Mutating a nanobody against a YcgL domain protein

The surface covered by the starting nanobody had an acidic stretch on one side and the end of a helix on the other, with a few nonpolar side chains between them. It belonged to the YcgL domain-containing protein COC09_02890, from a Gammaproteobacteria bacterium. All structures and changes in binding described here were predicted by computer, and none was checked by experiment.

Target sequence: MTTQTERTCEIYRCSYKEGMYLYIDKKDKLDDLPDALKKKIGQPELSMTLTITAETKLANANPKAILAALDTQGFYLQMPINPIDYMQEVNEQNYFLGKESG

Starting nanobody: QVQLVETGGGLVQTGGSLRLSCKASGRTDRINAMGWFRQAPGKERDFVAKITWRGGTTTYADSVKGRFTISRDNASNMVYLLMNNLKPEDTAVYYCAAIPRFRPATDDSESYAYWGQGTQVTVSS

Backbone model:
């Protein structure tokens, strides 16, 4: 067990893509994000502040992965479900039924 | 801007111990991880150890596991490298280095944006 088992995080909704969320430690500032990440997230808007532990229940996100990313890089980027990629995946599954379902 | 200053280098006999210290100053709130690298003459700079600044997770190069210990004191903005059972092949200039926030904490020297001046460690046979 690391010495940091919980983190108070700011969760930002990213304007560039519906369903994209950025998690950063409350002690950090958006202005300090790398330029490449800033381009990817657009103009983020604060959605909520939440204290996350390994047991926190989150929709569409693994709290342990979030805590690990915050420890190793300082942010976690939750990617949206891409409707075009989803439709392509469904079509590929229909084509490849009978080998290995994914 | 982060400044790093190493101390504690010197001459030590094989089997001996030495503790290196690194003082971080300036914008230390912008540090993701601190690490130690070493460079022997004519060789590339090698990863030795790192510690994540807020979580305290440690990583070591295989060549130093069980002999070296990295630690931090956040109150004093210090990172330490305790080196036990030193060998002549540990002879190198040791560098303290830091990874800025929002850059992944890796073992690759290219991830480290801030570097100290280096301190010489010489292990005599």
């Amino acid at each position: 067990m690391t010495t940091q088992t919980e983190r108070t995080c700011e969760i930002y909704r990213c304007s560039y893509k519906e369903g994209m969320y950025l998690y950063i430690d409350k002690k950090d500032k958006l202005d300090d994000l790398p330029d490449a990440l800033k381009k990817k997230i657009g103009q983020p808007e604060l959605s909520m502040t939440l204290t996350i532990t390994a047991e926190t229940k989150l929709a569409n996100a693994n709290p342990k992965a979030i805590l690990a990313a915050l420890d190793t890089q300082g942010f976690y980027l939750q990617m949206p479900i891409n409707p075009i990629d989803y439709m392509q995946e469904v079509n590929e599954q229909n084509y490849f039924l009978g080998k290995e379902s994914g | 801007q982060v400044q790093l200053v190493e101390t504690g280098g010197g001459l030590v006999q094989t089997g001996g111990s030495l503790r290196l210290s690194c003082k971080a100053s300036g914008r230390t709130d912008r540090i993701n991880a601190m690490g130690w690298f070493r460079q022997a003459p004519g060789k590339e700079r090698d990863f030795v150890a790192k510690i994540t600044w807020r979580g305290g997770t440690t990583t070591y190069a295989d060549s130093v596991k069980g002999r070296f210990t990295i630690s931090r004191d956040n109150a004093s903005n210090m990172v330490y490298l305790l080196m036990n059972n030193l060998k002549p092949e540990d002879t190198a200039v040791y560098y303290c280095a830091a990874i800025p926030r929002f850059r992944p904490a890796t073992d690759d020297s290219e991830s480290y944006a801030y570097w100290g001046q280096g301190t010489q460690v010489t292990v005599s046979s």

Residues are numbered sequentially along each chain, without an antibody numbering scheme. At the start, the binder's CDR1 reached target Asp32, CDR2 spanned target Asp25, Asp28 and Asp71, and CDR3 lay across the middle, with Phe102 in a broad contact. Each step mutated the running best, which was initially this nanobody.

Step 1. R101K and P104T changed CDR3. Binder Arg101 had formed a salt bridge with target Asp28 while sitting near the like charge of target Arg7, and binder Pro104 had rested against target Gln73. Versus the running best, the pair was predicted to bind about equally well, and it was not kept. The variant could not be placed reliably on the target, so its contacts were unknown. Lysine preserves the positive charge, but this was weak evidence that it could replace arginine.

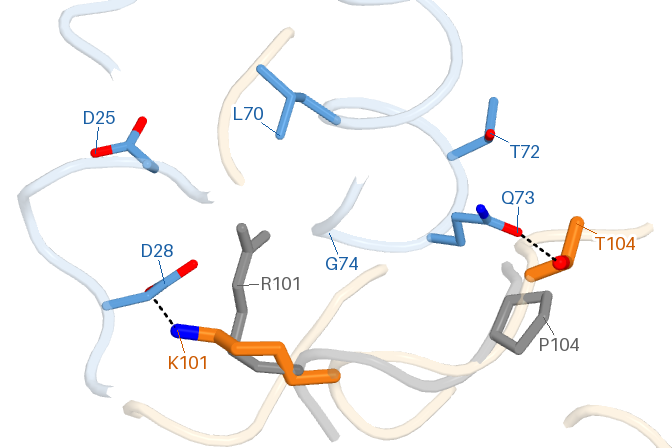
R101K and P104T near target Asp28 and Gln73, with old side chains in gray, new ones in orange and target residues in blue. These views use one predicted model apiece and draw its polar contacts as dashes; the text follows the consensus of the predictions, so the two can differ.

Step 2. T52R and T57S altered CDR2, where binder Thr52 and Thr57 both hydrogen-bonded to target Asp71 and Thr52 also lay against it. The bottom line was poorer predicted binding, and the running best stayed. No dependable model of the complex emerged. Arginine might seem a natural partner for aspartate, but it may have been too long for a spot that a short hydroxyl side chain already reached. The serine could also have contributed.

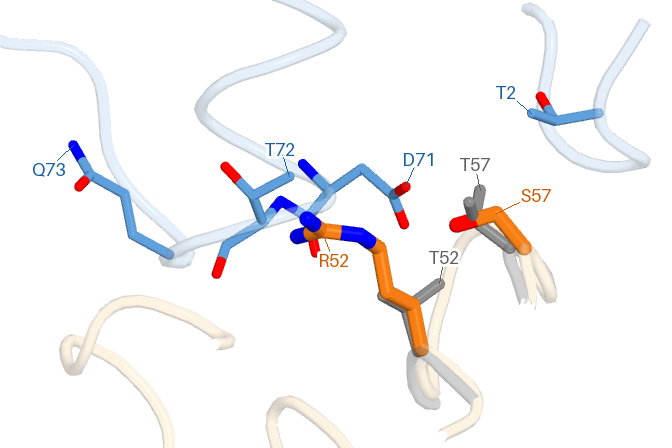
T52R and T57S laid onto the earlier pose, near target Asp71, Thr72 and Gln73.

Step 3. R54N replaced a CDR2 arginine that made salt bridges to target Asp25 and Asp28, close to target Arg7. The predicted consequence was weakened binding, and the mutation was dropped. The variant's position on the target was uncertain. Asparagine is short and neutral, so losing the attraction to the aspartates probably cost more than was saved by easing repulsion from Arg7.

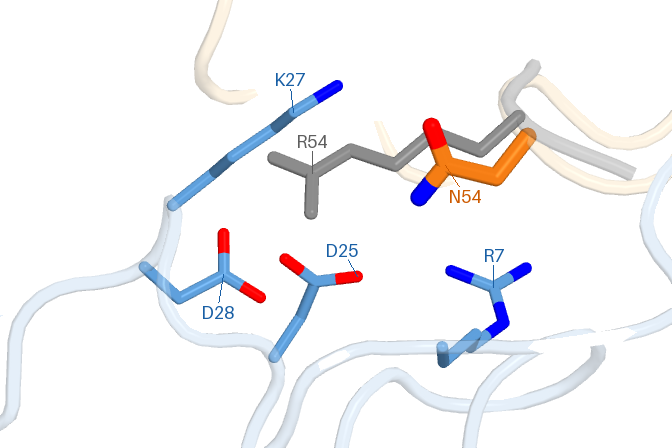
R54N laid onto the earlier pose, beside target Arg7, Asp25 and Asp28.

Step 4. R30F in CDR1 was combined with R101N in CDR3. Binder Arg30 had been paired with target Asp32, and binder Arg101 with target Asp28. Versus the running best, this variant was probably the weaker binder by the prediction, and it was set aside. The model gave no trustworthy contacts. Both mutations removed positive charge facing an acidic surface, and one added a rigid ring, so the loss could not be assigned to either.

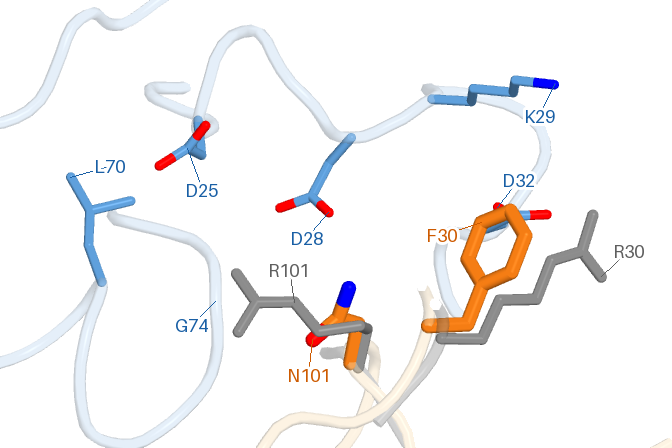
R30F and R101N laid onto the earlier pose, near target Asp28 and Asp32.

Step 5. R103Y and P104L changed neighbors in CDR3. Binder Arg103 had only grazed target Thr72 and Gln73, while binder Pro104 touched Gln73. With both applied, binding was predicted to go up, and the variant became the running best. Tyr103 lay against target Pro34, and Leu104 against target Thr72 and Gln73. Aromatic rings stack well on proline, and leucine reaches farther than the proline it replaced. Either could have buried more surface, and this step did not separate them.

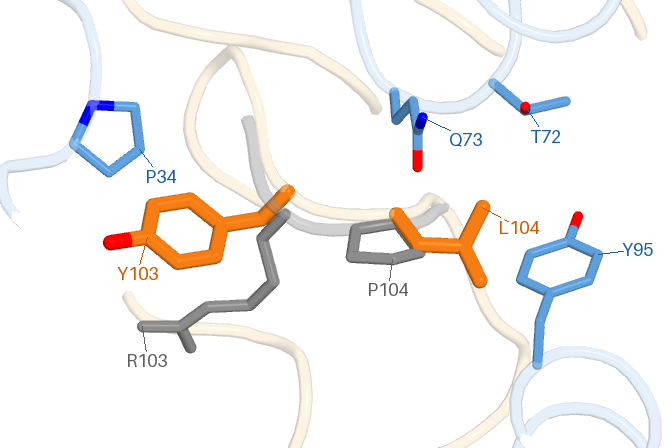
R103Y and P104L, with the old binder laid onto the new pose, near target Pro34, Thr72, Gln73 and Tyr95.

Step 6. G55F added a side chain to CDR2. In the running best, binder Gly55 made only glancing contact with target Thr2, Gln4, Arg7 and Asp71. Modelled binding improved with G55F, and it was carried forward. The ring settled against target Thr5, Arg7, Leu70 and Asp71. Binder Arg54 also gained a backbone hydrogen bond to target Arg7, and the close approach of their positive charges disappeared. The phenylalanine probably filled space that glycine had left empty, and the rearrangement beside it may have helped.

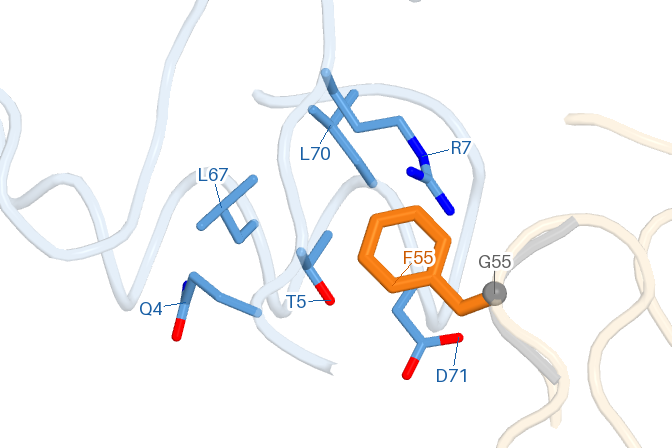
G55F among target Thr5, Arg7, Leu67, Leu70 and Asp71.

Step 7. R30P and L104S came together. Binder Arg30 had both lain against target Asp32 and formed a salt bridge with it, and binder Leu104 had covered target Thr72. Versus the running best, the pair was predicted to bind far worse and was discarded. No reliable binding arrangement was found. Proline could have distorted the CDR1 backbone, and serine offered little of leucine's nonpolar surface, but their shares of the loss were unknown.

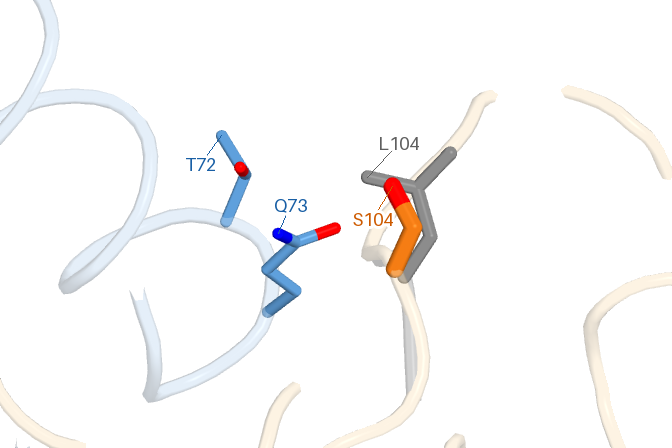
L104S beside target Thr72 and Gln73.

Step 8. R101Q and F102Y altered the center of CDR3. Binder Arg101 had its salt bridge to target Asp28. Binder Phe102 nestled among target Asp28, Asp32, Leu33, Pro34, Gly74 and Phe75, with a backbone hydrogen bond to the backbone of target Gln73. The bottom line was much poorer predicted binding, so neither mutation was kept. The complex could not be modelled with confidence. Glutamine gave up the charge, and tyrosine's hydroxyl may have lacked room in so enclosed a site. Either or both could explain the result.

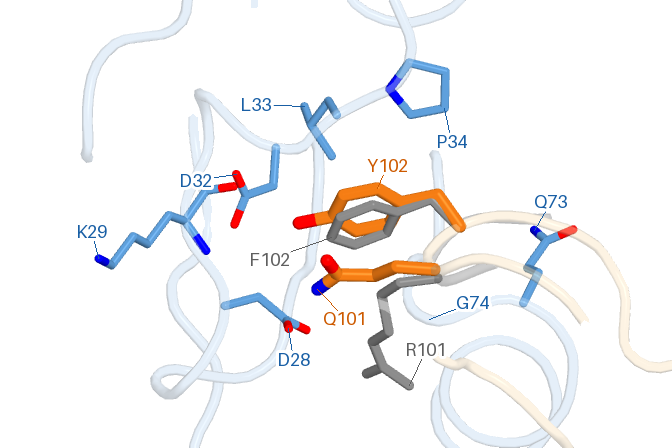
R101Q and F102Y laid onto the earlier pose, near target Asp28, Asp32, Leu33, Pro34 and Gln73.

Step 9. L104H changed only the CDR3 leucine that rested on target Thr72. The computed consequence was weakened binding, and Leu104 stayed. His104 still touched Thr72 and added a hydrogen bond to target Gln73. A new hydrogen bond need not be a net gain, because polar groups must give up water to form it. Leucine's nonpolar shape probably suited this spot better.

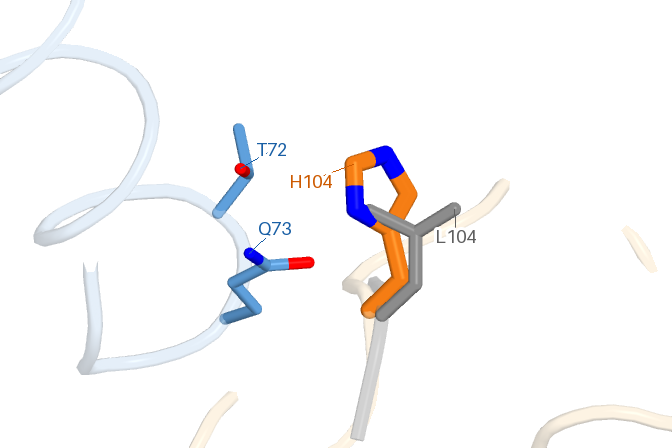
L104H beside target Thr72 and Gln73.

Step 10. R30L replaced the CDR1 arginine that lay along target Asp32 and paired with its charge. Versus the running best, the R30L variant was predicted to be the stronger binder, and it took over. Leu30 kept the contact with Asp32 without the salt bridge. The contacts did not explain the gain, although exposed salt bridges often contribute little. In hindsight, the loss of this charge was an unlikely explanation for steps 4 and 7, where position 30 took different shapes and another residue also changed.

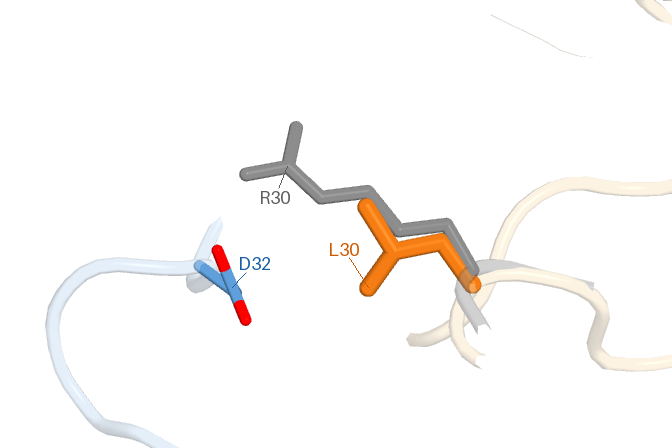
R30L beside target Asp32.

Step 11. R27D in CDR1 was combined with F55Y in CDR2. Binder Arg27 had a salt bridge to target Asp32, and binder Phe55 lay against target Thr5, Arg7, Leu67, Leu70 and Asp71. With these mutations, binding was expected to go down, and the running best was unchanged. Asp27 had no lasting contact with the target. Tyr55 hydrogen-bonded to target Asp25 but lost Thr5 and Leu67, and binder Arg54 lost its backbone bond to target Arg7. Binder Asp29 no longer sat close to the like charge of target Asp32, but this evidently did not compensate. The charge reversal, the altered ring contacts or both could have been responsible.

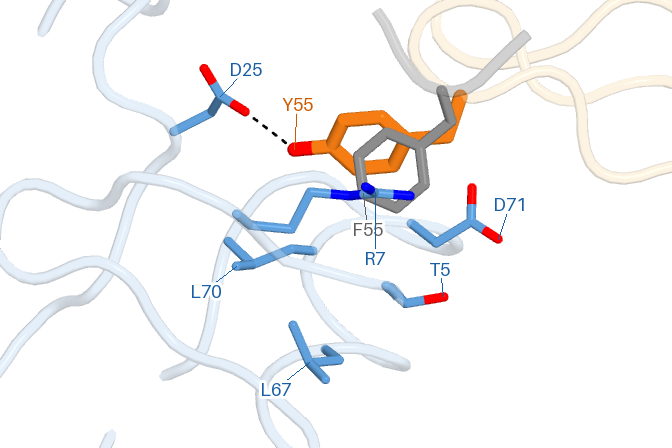
F55Y among target Arg7, Asp25, Leu67, Leu70 and Asp71.

Step 12. Y103R returned a CDR3 position to its starting residue, removing the ring that lay on target Pro34. Predicted binding worsened, and Tyr103 was retained. The arginine left Pro34 and merely brushed target Thr72 and Gln73. This reversal isolated one mutation from step 5 and showed that tyrosine contributed in the model, probably by covering the proline.

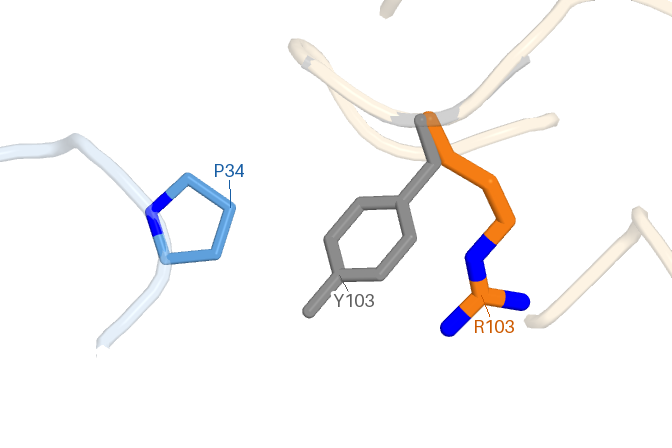
Y103R near target Pro34.

Step 13. R54I put a branched nonpolar residue in CDR2, where binder Arg54 had bridged target Asp25 and Asp28 and made a backbone hydrogen bond to target Arg7. Versus the running best, R54I was predicted to bind far worse, and it was rejected. Ile54 only leaned against Arg7. With both a polar and a nonpolar neutral replacement disfavored, the likely requirement was a long, positive side chain reaching the aspartates.

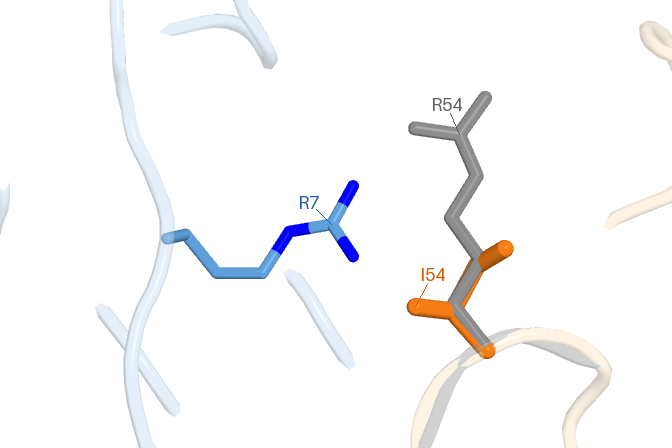
R54I, with the old binder laid onto the new pose, beside target Arg7.

Step 14. A105L enlarged a CDR3 alanine that sat against target Thr72 and shared a backbone-to-backbone hydrogen bond with it. The bottom line was far poorer computed binding, so Ala105 remained. Leu105 touched Thr72, but the backbone bond was gone. Binder Asn32 also stopped resting against target Gln73, and binder Thr52 lost its hold on target Asp71. The larger side chain probably acted as a wedge, lifting the binder from the end of the helix.

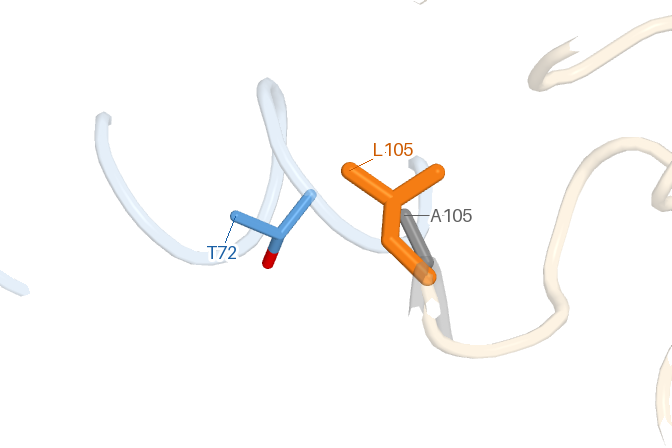
A105L beside target Thr72.

Step 15. G56L in CDR2 and S111T in CDR3 changed residues that had no consistent contact with the target. The predicted consequence was strengthened binding, and both entered the running best. Leu56 still made no lasting contact, whereas Thr111 touched target Leu97. Binder Tyr103 gained contacts with target Phe96, Leu97 and Gly98, in a loop near the C terminus. Threonine's extra methyl group may have helped that loop settle on CDR3, but an indirect effect of Leu56 could not be excluded.

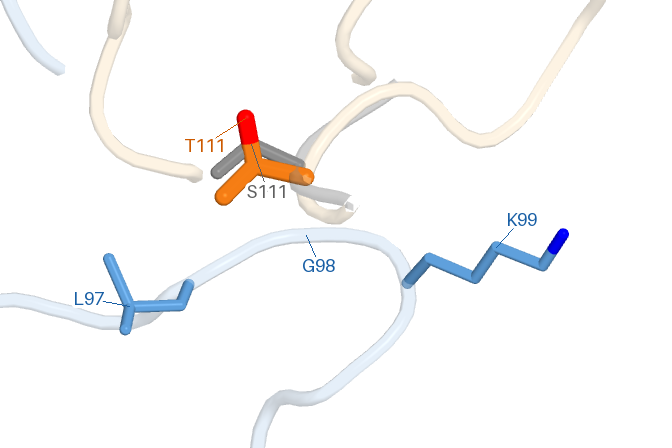
S111T, with the old binder laid onto the new pose, near target Leu97, Gly98 and Lys99.

Step 16. F55L in CDR2 was paired with T106R in CDR3. Binder Phe55 had lain against target Arg7, Leu67, Leu70 and Asp71, while binder Thr106 just skimmed target Leu97. Versus the running best, this variant was predicted to be much the weaker binder, and it was not kept. Leu55 reached neither target leucine, and Arg106 only grazed target Glu100 and Gly102. Binder Arg54 lost its backbone bond to target Arg7, and both it and binder Arg101 came close to that residue's positive charge. Binder Tyr103 also lost target Phe96 and Leu97. Plausibly the smaller residue underfilled its site while the new arginine disturbed the target's loop, though neither was tested alone.

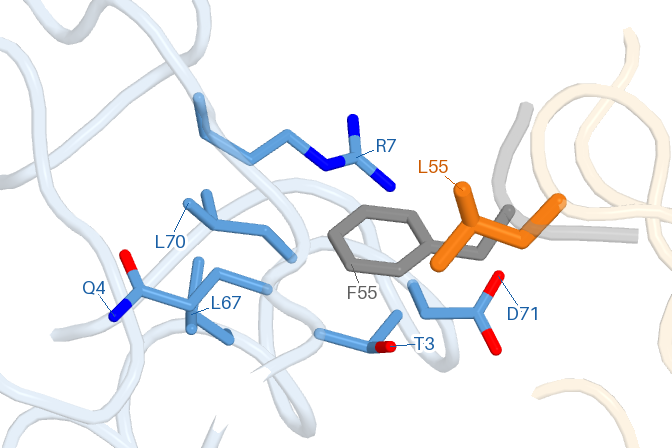
F55L among target Arg7, Leu67, Leu70 and Asp71.

The overall best was the design from step 15, carrying R30L, G55F, G56L, R103Y, P104L and S111T. It was predicted to bind far better than the starting nanobody, and its interface was modelled with confidence.

Final nanobody: QVQLVETGGGLVQTGGSLRLSCKASGRTDLINAMGWFRQAPGKERDFVAKITWRFLTTTYADSVKGRFTISRDNASNMVYLLMNNLKPEDTAVYYCAAIPRFYLATDDSETYAYWGQGTQVTVSS

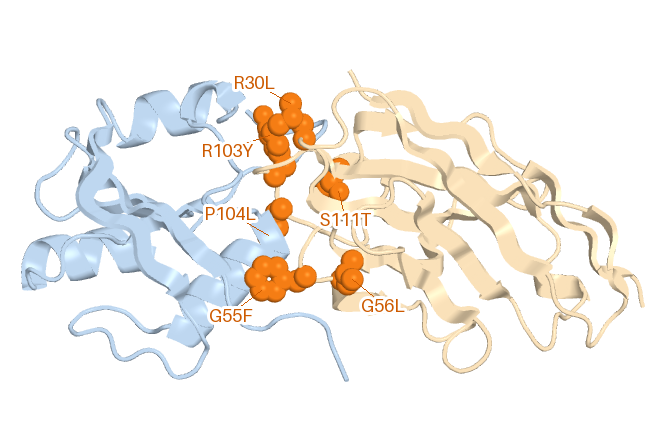
The whole final complex, with the target in pale blue, the binder in pale orange and side chains that differ from the start as orange spheres.

The predictions favored a binder that combined positive charge at the acidic patch with well-fitted rings nearby. Binder Arg54, facing target Asp25 and Asp28, was the best-supported charge. Binder Arg101 and Arg27 paired with target Asp28 and Asp32, but were never changed alone. At binder position 30, leucine was preferred to arginine.

Among the rings, the models favored Phe55 against target Arg7, Leu67 and Leu70, and Tyr103 between target Pro34 and the C-terminal loop. Binder Phe102 held the site lined by target Leu33, Pro34 and Phe75 throughout. Binder Leu104 supplied nonpolar contact with target Thr72, Tyr95 and Leu97, and Thr111 also met Leu97. At the end of the helix, the favored binder residues were small: Thr52 and Thr57 hydrogen-bonding to target Asp71, and Ala105 allowing a close backbone approach to target Thr72.

The predictions argued against neutralizing binder position 54, enlarging position 105, removing the ring at 103, or trading nonpolar contact at 104 for a hydrogen bond. With less certainty, since the mutations came in pairs, they also discouraged bulk at 52, a neutral residue at 101, an acid at 27, and replacing the phenylalanine at 55 or 102.